# Designing a minibinder for cyanobacterial Orf5

The target is Orf5, a protein from Cyanobacteriota; the sequence used here may represent a single domain. Its binding site combines helices and loops and is rich in basic side chains.

Target sequence: MKVNGNGRAKILTSDELRRLFSDGFTTPRDRVLFGICLFTGCRVSEALALQTTDIKGETLTFRKSTTKGKLKTRVVDIQPGLAALMADYHPKPGTLFPGMRGVSDRLTRYAADKILRDAAKRIGLEGISTHSFRRTALNQMSSAGIPLRHIQEISGHNDLGTLQRYLEVTPEQRRKAVSVIGF

The starting design is a 73-residue minibinder, with two helices and a connecting loop facing the site.

Starting sequence: NLKKLIIKFKEYAKIYRILPDLYEKLTNEYADDDGEGVDQEKFSKAYDEEMKPYIDENEKLQKEIEEEKKKLQ

The predicted pose of the binder on its target:
């Protein structure tokens, strides 16, 4: 069955997420990797670049080099669900997601995609990609009524116009939104 | 035959190192969300055309390597 219109990565339902994290992923490392993507809305490349020192108490720090050679960072809180996943993962100090010994210093985007494809296959889930977690996170925050400016701060988008193209409102959502108005 | 095993392992390693770079190329080429994600339909087609043959060959090589290793033991 084809995706219904735009060819973009699937947005995951709560039931699909539960199945994926419980039955699809088989290791704490994989659950933490994609848990970070889901619970922070970060790009998979940002999660793969993390060092153990980027975890400080209840926050994660994501780093990005700018074209001016300066380091840009953003800090995202570690919410309880992510903290629970991280409690089972015990990496050595250094790269948070190490690569294959003797081949790469850290897990590659290709390897992350393969892990996800294998996990999806185990639970019969189609149409997902590593970007599905970021899309799902942004969608869930928007559906919960979080202002786009707050979502932007978490997601690291440079431009609100870019972000809004992935946040659509259905007629049902419009009806529900006004239904909370009252006294 | 150790020489045969070494040849197969070298080819396996060569393909294994190509795949991450090719994956990066395809994700960049078919970006669909302001460079944040990919056009899934176009990416999946390109993946099946350009990457899957290498992936399948590496899976075949991996099996052959394991068989040759057993012959040496």
């Amino acid at each position: 069955m084809k995706v219904n219109g735009n060819g973009r990565a699937k947005i995951l339902t709560s039931d699909e997420l539960r199945r994926l994290f419980s039955d699809g992923f088989t290791t704490p490392r994989d659950r933490v990797l994609f848990g970070i993507c889901l619970f922070t809305g970060c790009r998979v490349s940002e999660a793969l670049a993390l060092q153990t020192t980027d975890i400080k108490g209840e926050t994660l720090t994501f780093r990005k080099s700018t074209t001016k050679g300066k380091l840009k960072t953003r800090v995202v809180d570690i919410q309880p669900g992510l903290a629970a996943l991280m409690a089972d993962y015990h990496p050595k100090p250094g790269t948070l997601f190490p690569g294959m010994r003797g081949v790469s210093d850290r897990l590659t985007r290709y390897a992350a995609d393969k892990i996800l494809r294998d996990a999806a296959k185990r639970i019969g889930l189609e149409g997902i990609s590593t970007h599905s977690f970021r899309r799902t996170a942004l969608n869930q925050m928007s559906s919960a009524g979080i202002p786009l400016r707050h979502i932007q701060e978490i997601s690291g988008h440079n431009d609100l116009g870019t972000l809004q193209r992935y946040l659509e409102v259905t007629p049902e959502q419009r009806r529900k939104a006004v239904s909370v108005i009252g006294f | 035959n150790l020489k045969k095993l070494i040849i197969k392992f070298k080819e396996y390693a060569k393909i294994y190192r190509i795949l991450p770079d090719l994956y990066e190329k395809l994700t960049n080429e078919y970006a669909d969300d302001d460079g944040e994600g990919v056009d899934q339909e176009k990416f999946s087609k390109a993946y099946d055309e350009e990457m899957k043959p290498y992936i399948d060959e590496n899976e075949k090589l991996q099996k052959e390597i394991e068989e040759e290793k057993k012959k040496l033991q």

Every structure and binding effect described here comes from computation, not experiment. Each step mutates the best binder so far, called the parent, and is judged against it.

## Step 1: D32→V, D33→P, E41→K and M51→F

Binder loop residues D32 and D33 have no stable target contacts. In helix 2, E41 grazes target G7 and M51 rests against target Y110.

The combination is predicted to impair binding and is dropped. No reliable pose emerges, and no single mutation can be blamed.

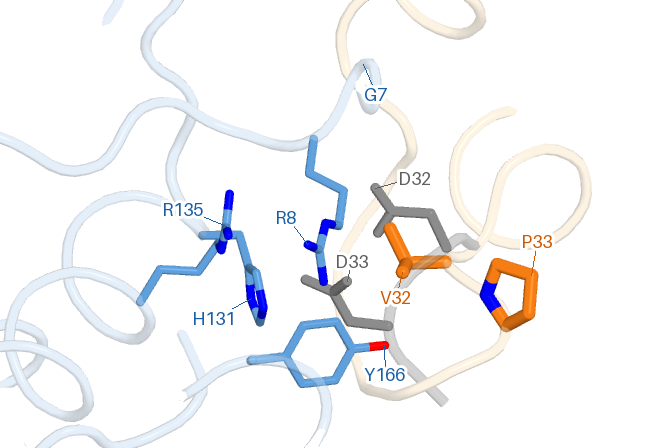
D32→V and D33→P overlaid on the parent's pose near target R8, H131 and R135, with old side chains gray, new ones orange and target residues blue. Throughout, dashed lines are the polar contacts of just the one model drawn; only those that persist from model to model count as bonds in the text.

## Step 2: D33→N

This mutation removes the charge of D33, which has no lasting target partner, while keeping roughly its shape.

Predicted affinity decreases, so aspartate stays. The variant has no dependable pose. Negative charge here may help attract the loop to the basic site, even without a fixed contact.

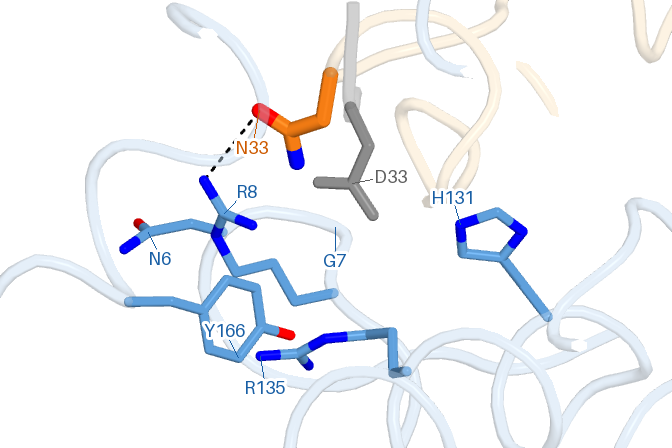
D33→N with target G7, R8, H131 and R135.

## Step 3: P20→N

P20, in binder helix 1, lies against target T108 and Y110.

The mutation is predicted to boost binding greatly, and this variant becomes the parent. N20 hydrogen-bonds to T108, which proline's side chain cannot do. The pose shifts: binder Y12 meets target M100, Y16 meets Y110, and R17 bonds to the G102 backbone, while binder T27 and D34 lose hydrogen bonds. The new polar contact probably helps, as may removing a proline from a helix.

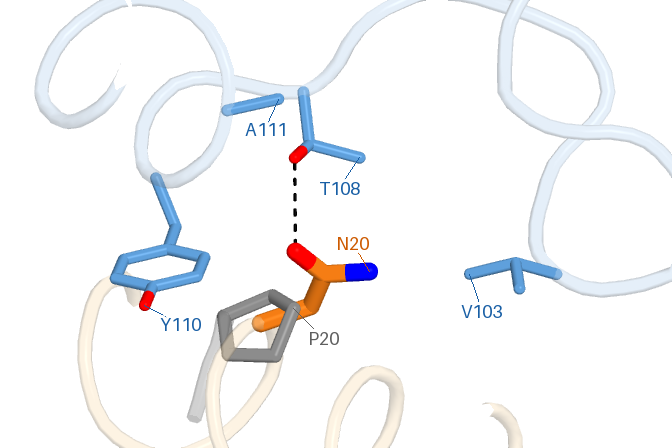
P20→N with target V103, T108, Y110 and A111.

## Step 4: Y47→A

Y47, in helix 2, stacks against target R117 and hydrogen-bonds to it.

Truncation is predicted to be harmless but no improvement, so the parent stands. A47 loses these contacts, and the binder loop trades salt bridges for backbone hydrogen bonds in a shifted pose. The tyrosine appears dispensable, or the rearrangement compensates.

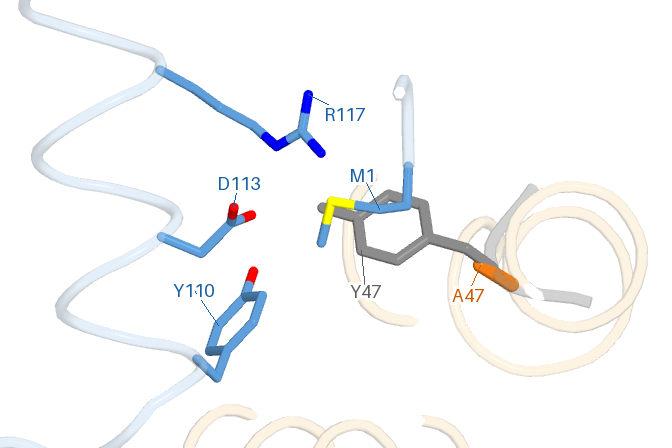
Y47→A with target Y110, D113 and R117.

## Step 5: D33→E

In this parent, D33 touches target R43, hydrogen-bonds to S45 and, through backbone, to H131, and forms a salt bridge with R109.

Predicted affinity is essentially unchanged, and aspartate is retained. E33 only brushes R43. Since glutamate is tolerated here and asparagine was not in the starting design, charge may matter more than exact contacts.

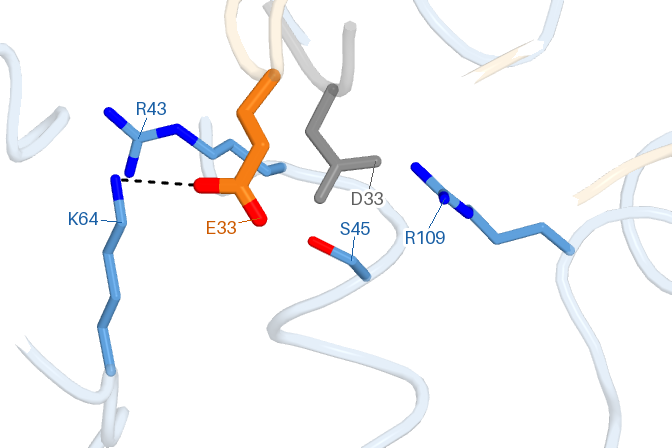
D33→E with target R43, S45, K64 and R109.

## Step 6: Y23→R

The ring of Y23, in helix 1, sits against target R109, Y110 and D113.

This variant is predicted to bind much worse and is discarded. It finds no convincing pose. Arginine could in principle pair with D113, but it probably loses the ring's packing and brings positive charge too near R109.

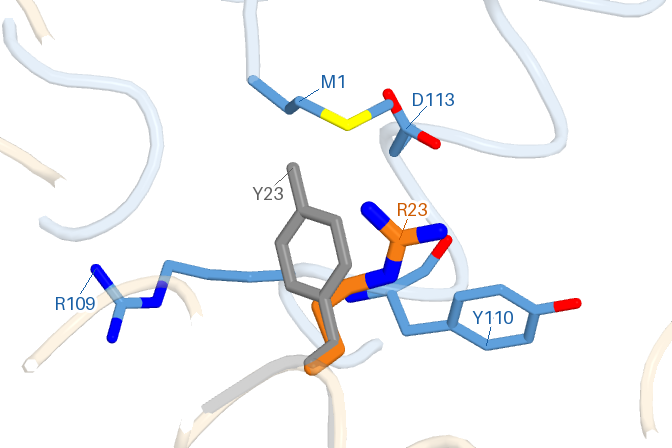
Y23→R overlaid on the parent's pose, with target R109, Y110 and D113.

## Step 7: Q40→E

Q40, in helix 2, makes only glancing contact with target G7 in the parent.

The mutation is predicted to improve binding and is carried forward. E40 settles against target G7, R8 and A9, hydrogen-bonds to S129, and makes a backbone-to-backbone bond with G7. As the pose shifts, binder E36 engages target R134 and H157, though other loop salt bridges break. A carboxylate accepts hydrogen bonds well and plausibly suits these basic surroundings.

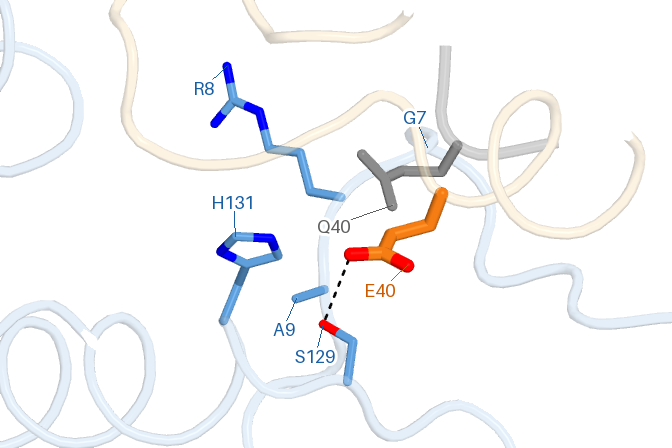
Q40→E, with the parent overlaid on the new pose, beside target G7, R8, A9 and S129.

## Step 8: V38→I

Binder loop residue V38 lightly touches target G7 and H131.

The extra carbon is predicted to diminish binding, so valine remains. I38 still skims G7, and distant binder F9 loses contact with target M100. These small changes do not clearly explain the result.

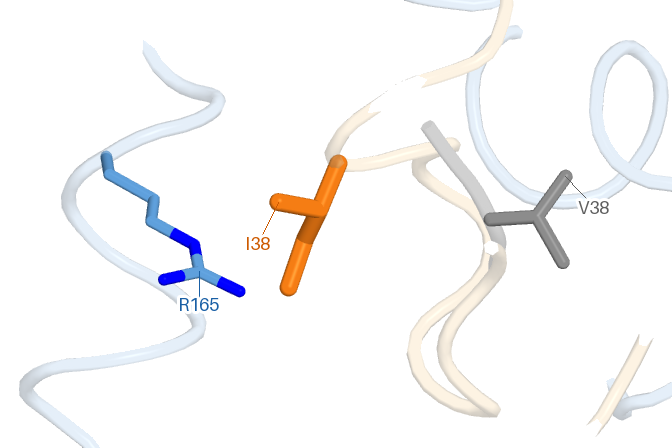
V38→I, with the parent overlaid on the new pose, beside target R165.

## Step 9: N58→Y

N58, in helix 2, has no consistent contact with the target.

Tyrosine is predicted to be harmful and is not kept. Its ring just reaches target M100, adding little packing; the contacts offer no reason for the decline.

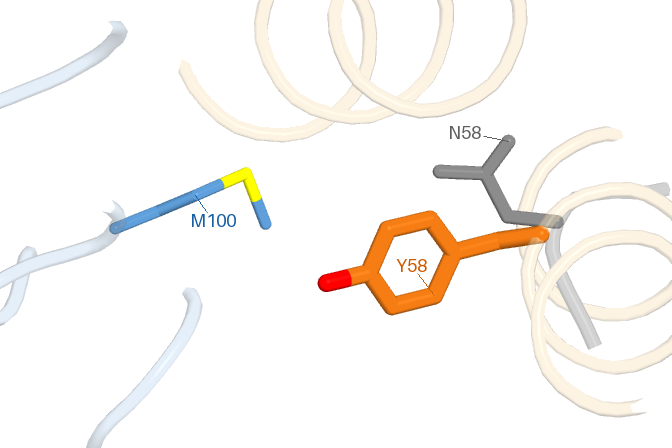
N58→Y with target M100.

## Step 10: F9→M, L19→I, E36→R and E59→D

In helix 1, F9 contacts target M100 and L19 contacts target Y110. Loop residue E36 forms salt bridges with target R43 and R134 and bonds to H157, while E59 in helix 2 pairs with target K114.

Predicted affinity decreases sharply, and the set is rejected. I19 still meets Y110, but M9 and D59 lose their partners, and R36 merely grazes target R8. The pose shifts, breaking hydrogen bonds from binder Y23 and E40. Reversing a charge beside target arginines is a likely contributor, though it is not tested alone.

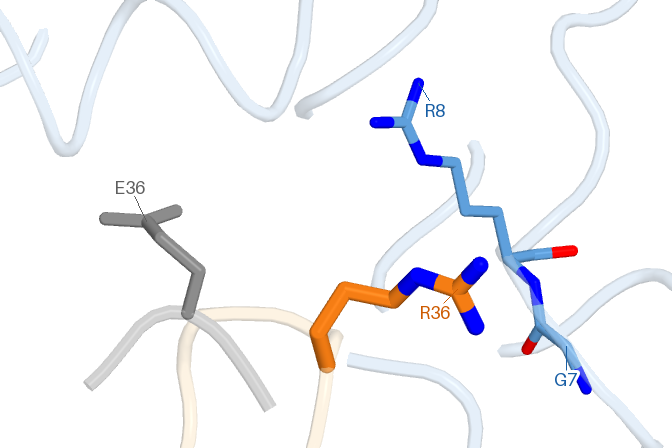
E36→R, with the parent overlaid on the new pose, beside target G7 and R8.

## Step 11: L19→Y

L19 presses against target Y110 from helix 1.

The aromatic replacement is predicted to impair binding severely, so leucine stays. Y19 keeps the contact, but the pose moves: binder F9 leaves target M100, Y16 leaves Y110, and E24 loses its salt bridge to R109. This position may need leucine's particular shape to seat the helix.

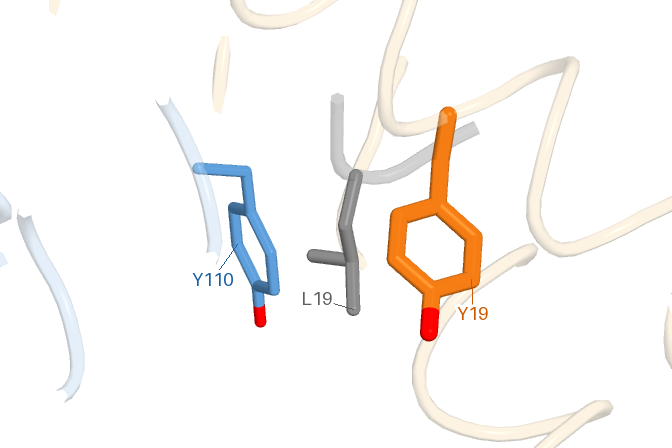
L19→Y with target Y110.

## Step 12: D32→G, D39→G, E41→Q and I55→E

Binder D32 brushes target R8, while D39 and E41 brush target G7. I55, in helix 2, leans on target Y110.

The variant is predicted to bind worse, leaving the parent in place. E55 hydrogen-bonds to Y110 and pairs with target R117, but the other mutated positions lose contact, and binder E36 releases target R134 and H157 as the pose shifts. Added loop flexibility or lost negative charge could outweigh the new bonds; their effects cannot be separated.

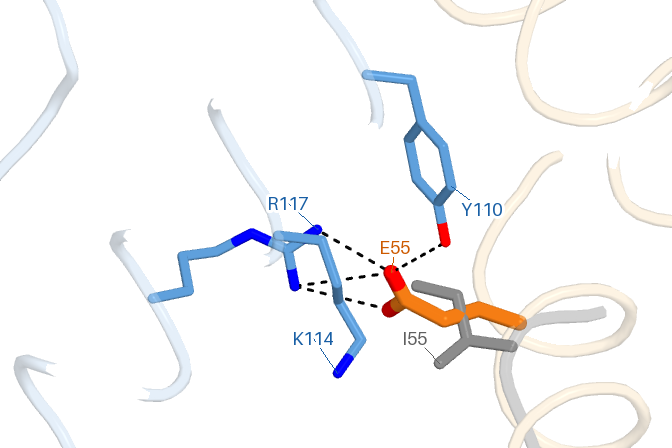
I55→E with target Y110, K114 and R117.

## Step 13: Y23→R

This mutation returns in a parent carrying E40, where Y23 contacts target R109, Y110 and D113 and also hydrogen-bonds to D113.

Again it is predicted to be very harmful and is dropped, with no reliable pose. The same result in both backgrounds suggests that the tyrosine is an anchor.

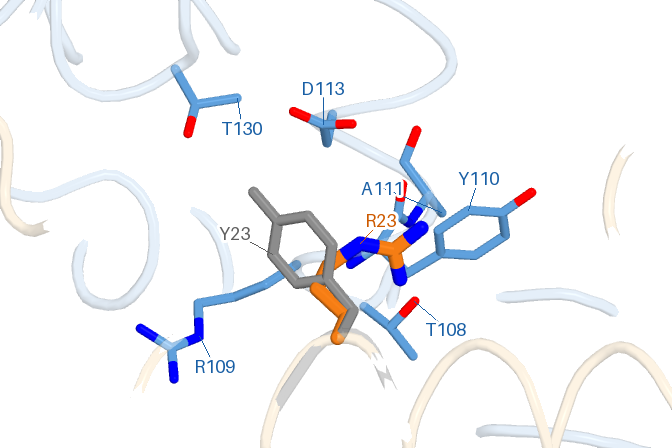
Y23→R overlaid on the parent's pose, with target R109, Y110, D113 and T130.

## Step 14: M51→A

M51 reaches from helix 2 to the ring of target Y110.

Shortening it is predicted to diminish binding greatly, so methionine is kept. A51 makes no stable contact; binder I55 also loses Y110, and E59 loses target K114. Methionine's fit against the ring seems to hold this stretch of helix in place.

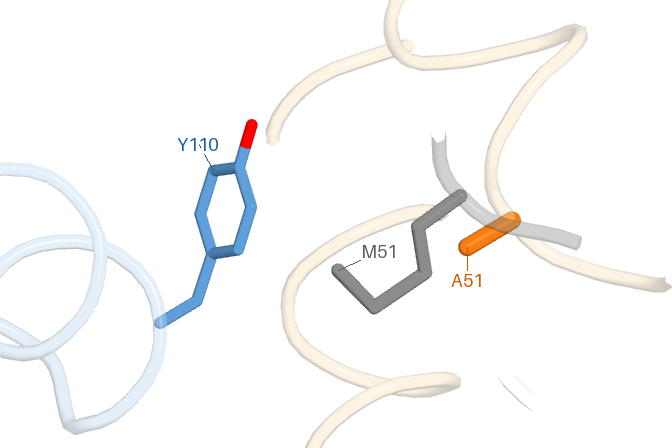
M51→A with target Y110.

## Step 15: K3→E, D32→L, I55→V and E59→D

Binder K3, in helix 1, has no steady partner, and D32 skims target R8. I55 contacts target Y110, and E59 pairs with target K114.

Predicted affinity increases, and all four mutations enter the parent. L32 lies against R8, V55 touches both Y110 and K114, and D59 keeps the salt bridge. E3 makes no stable contact, while binder Y16 gains target A111. Closer packing may explain the gain, but no mutation earns individual credit.

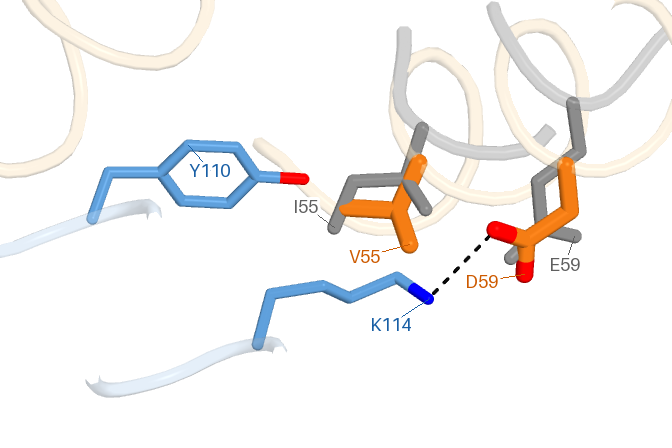
I55→V and E59→D with target Y110 and K114.

## Step 16: Y16→V, N20→S, E41→V and Y47→R

Binder Y16 spans target M100, V103, Y110 and A111. N20 bonds to target T108 and touches Y110, E41 grazes target V3 and G7, and Y47 contacts target R117.

Together these mutations are predicted to impair binding, and none is retained. V16 reaches only V103, S20 loses the hydrogen bond, and V41 barely meets G7. R47 pairs with target D113 but sits near the like-charged R117, and binder V55 and D59 lose their contacts. Reduced packing and repulsion may both contribute.

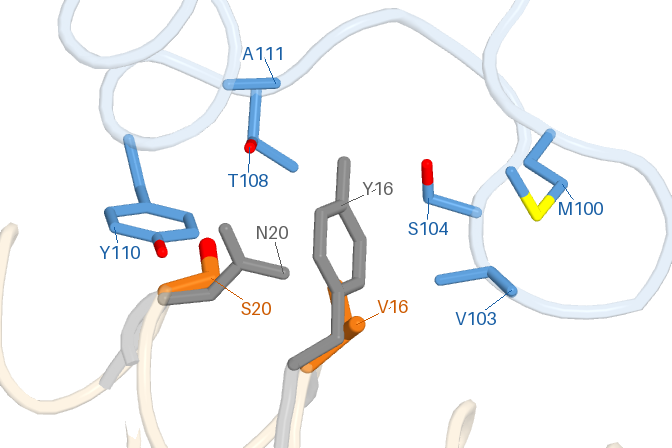
Y16→V and N20→S with target M100, V103, T108, Y110 and A111.

## Step 17: L19→M

L19 still rests against target Y110 in this parent.

Methionine is predicted to bind far worse here, and the parent stands. M19 maintains that contact, while binder Y16 loses target A111. So small a change hardly explains the drop, but alongside the tyrosine result it suggests that hydrophobicity alone is insufficient.

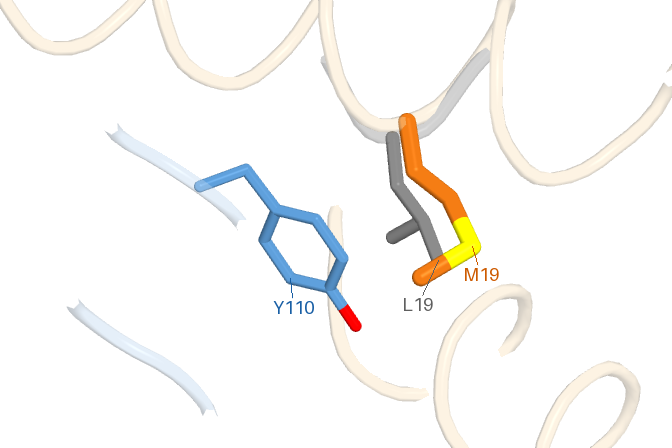
L19→M with target Y110.

## The final design

The best design comes from step 15 and carries K3→E, P20→N, D32→L, Q40→E, I55→V and E59→D. It is predicted to bind far better than the starting design, with a confidently modelled interface.

Final sequence: NLEKLIIKFKEYAKIYRILNDLYEKLTNEYALDDGEGVDEEKFSKAYDEEMKPYVDENDKLQKEIEEEKKKLQ

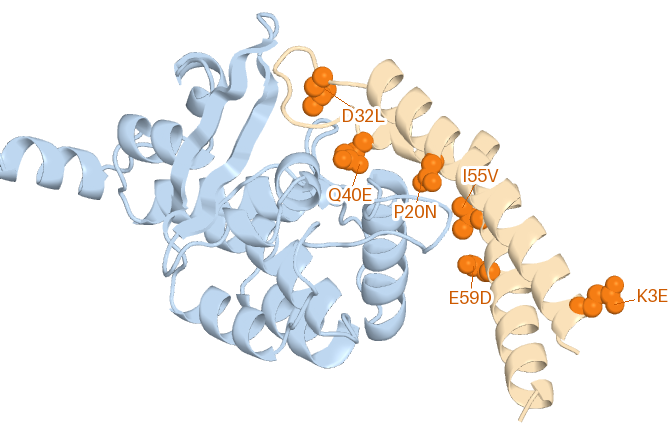
The final complex, with the target pale blue, the binder pale orange and side chains that differ from the start shown as orange spheres.

## What Orf5 wants from a binder

The predictions favor close packing around target Y110, especially from binder L19, Y23 and M51, with Y16 and V55 alongside. They also favor asparagine at binder position 20, where it hydrogen-bonds to target T108.

Elsewhere, acidic side chains suit the modelled site. Binder E40 reaches target S129, E36 pairs with R43 and R134, and E24, D34 and D59 make further salt bridges, although only E40 is tested alone. Position 33 accepts either acid, while the ring at 47 appears optional.

The predictions argue against arginine at binder position 23, alanine at 51, asparagine at 33, and tyrosine or methionine at 19. Added bulk at the fringe, at 38 or 58, is also disfavored, and new contacts seem of little value when established ones are lost.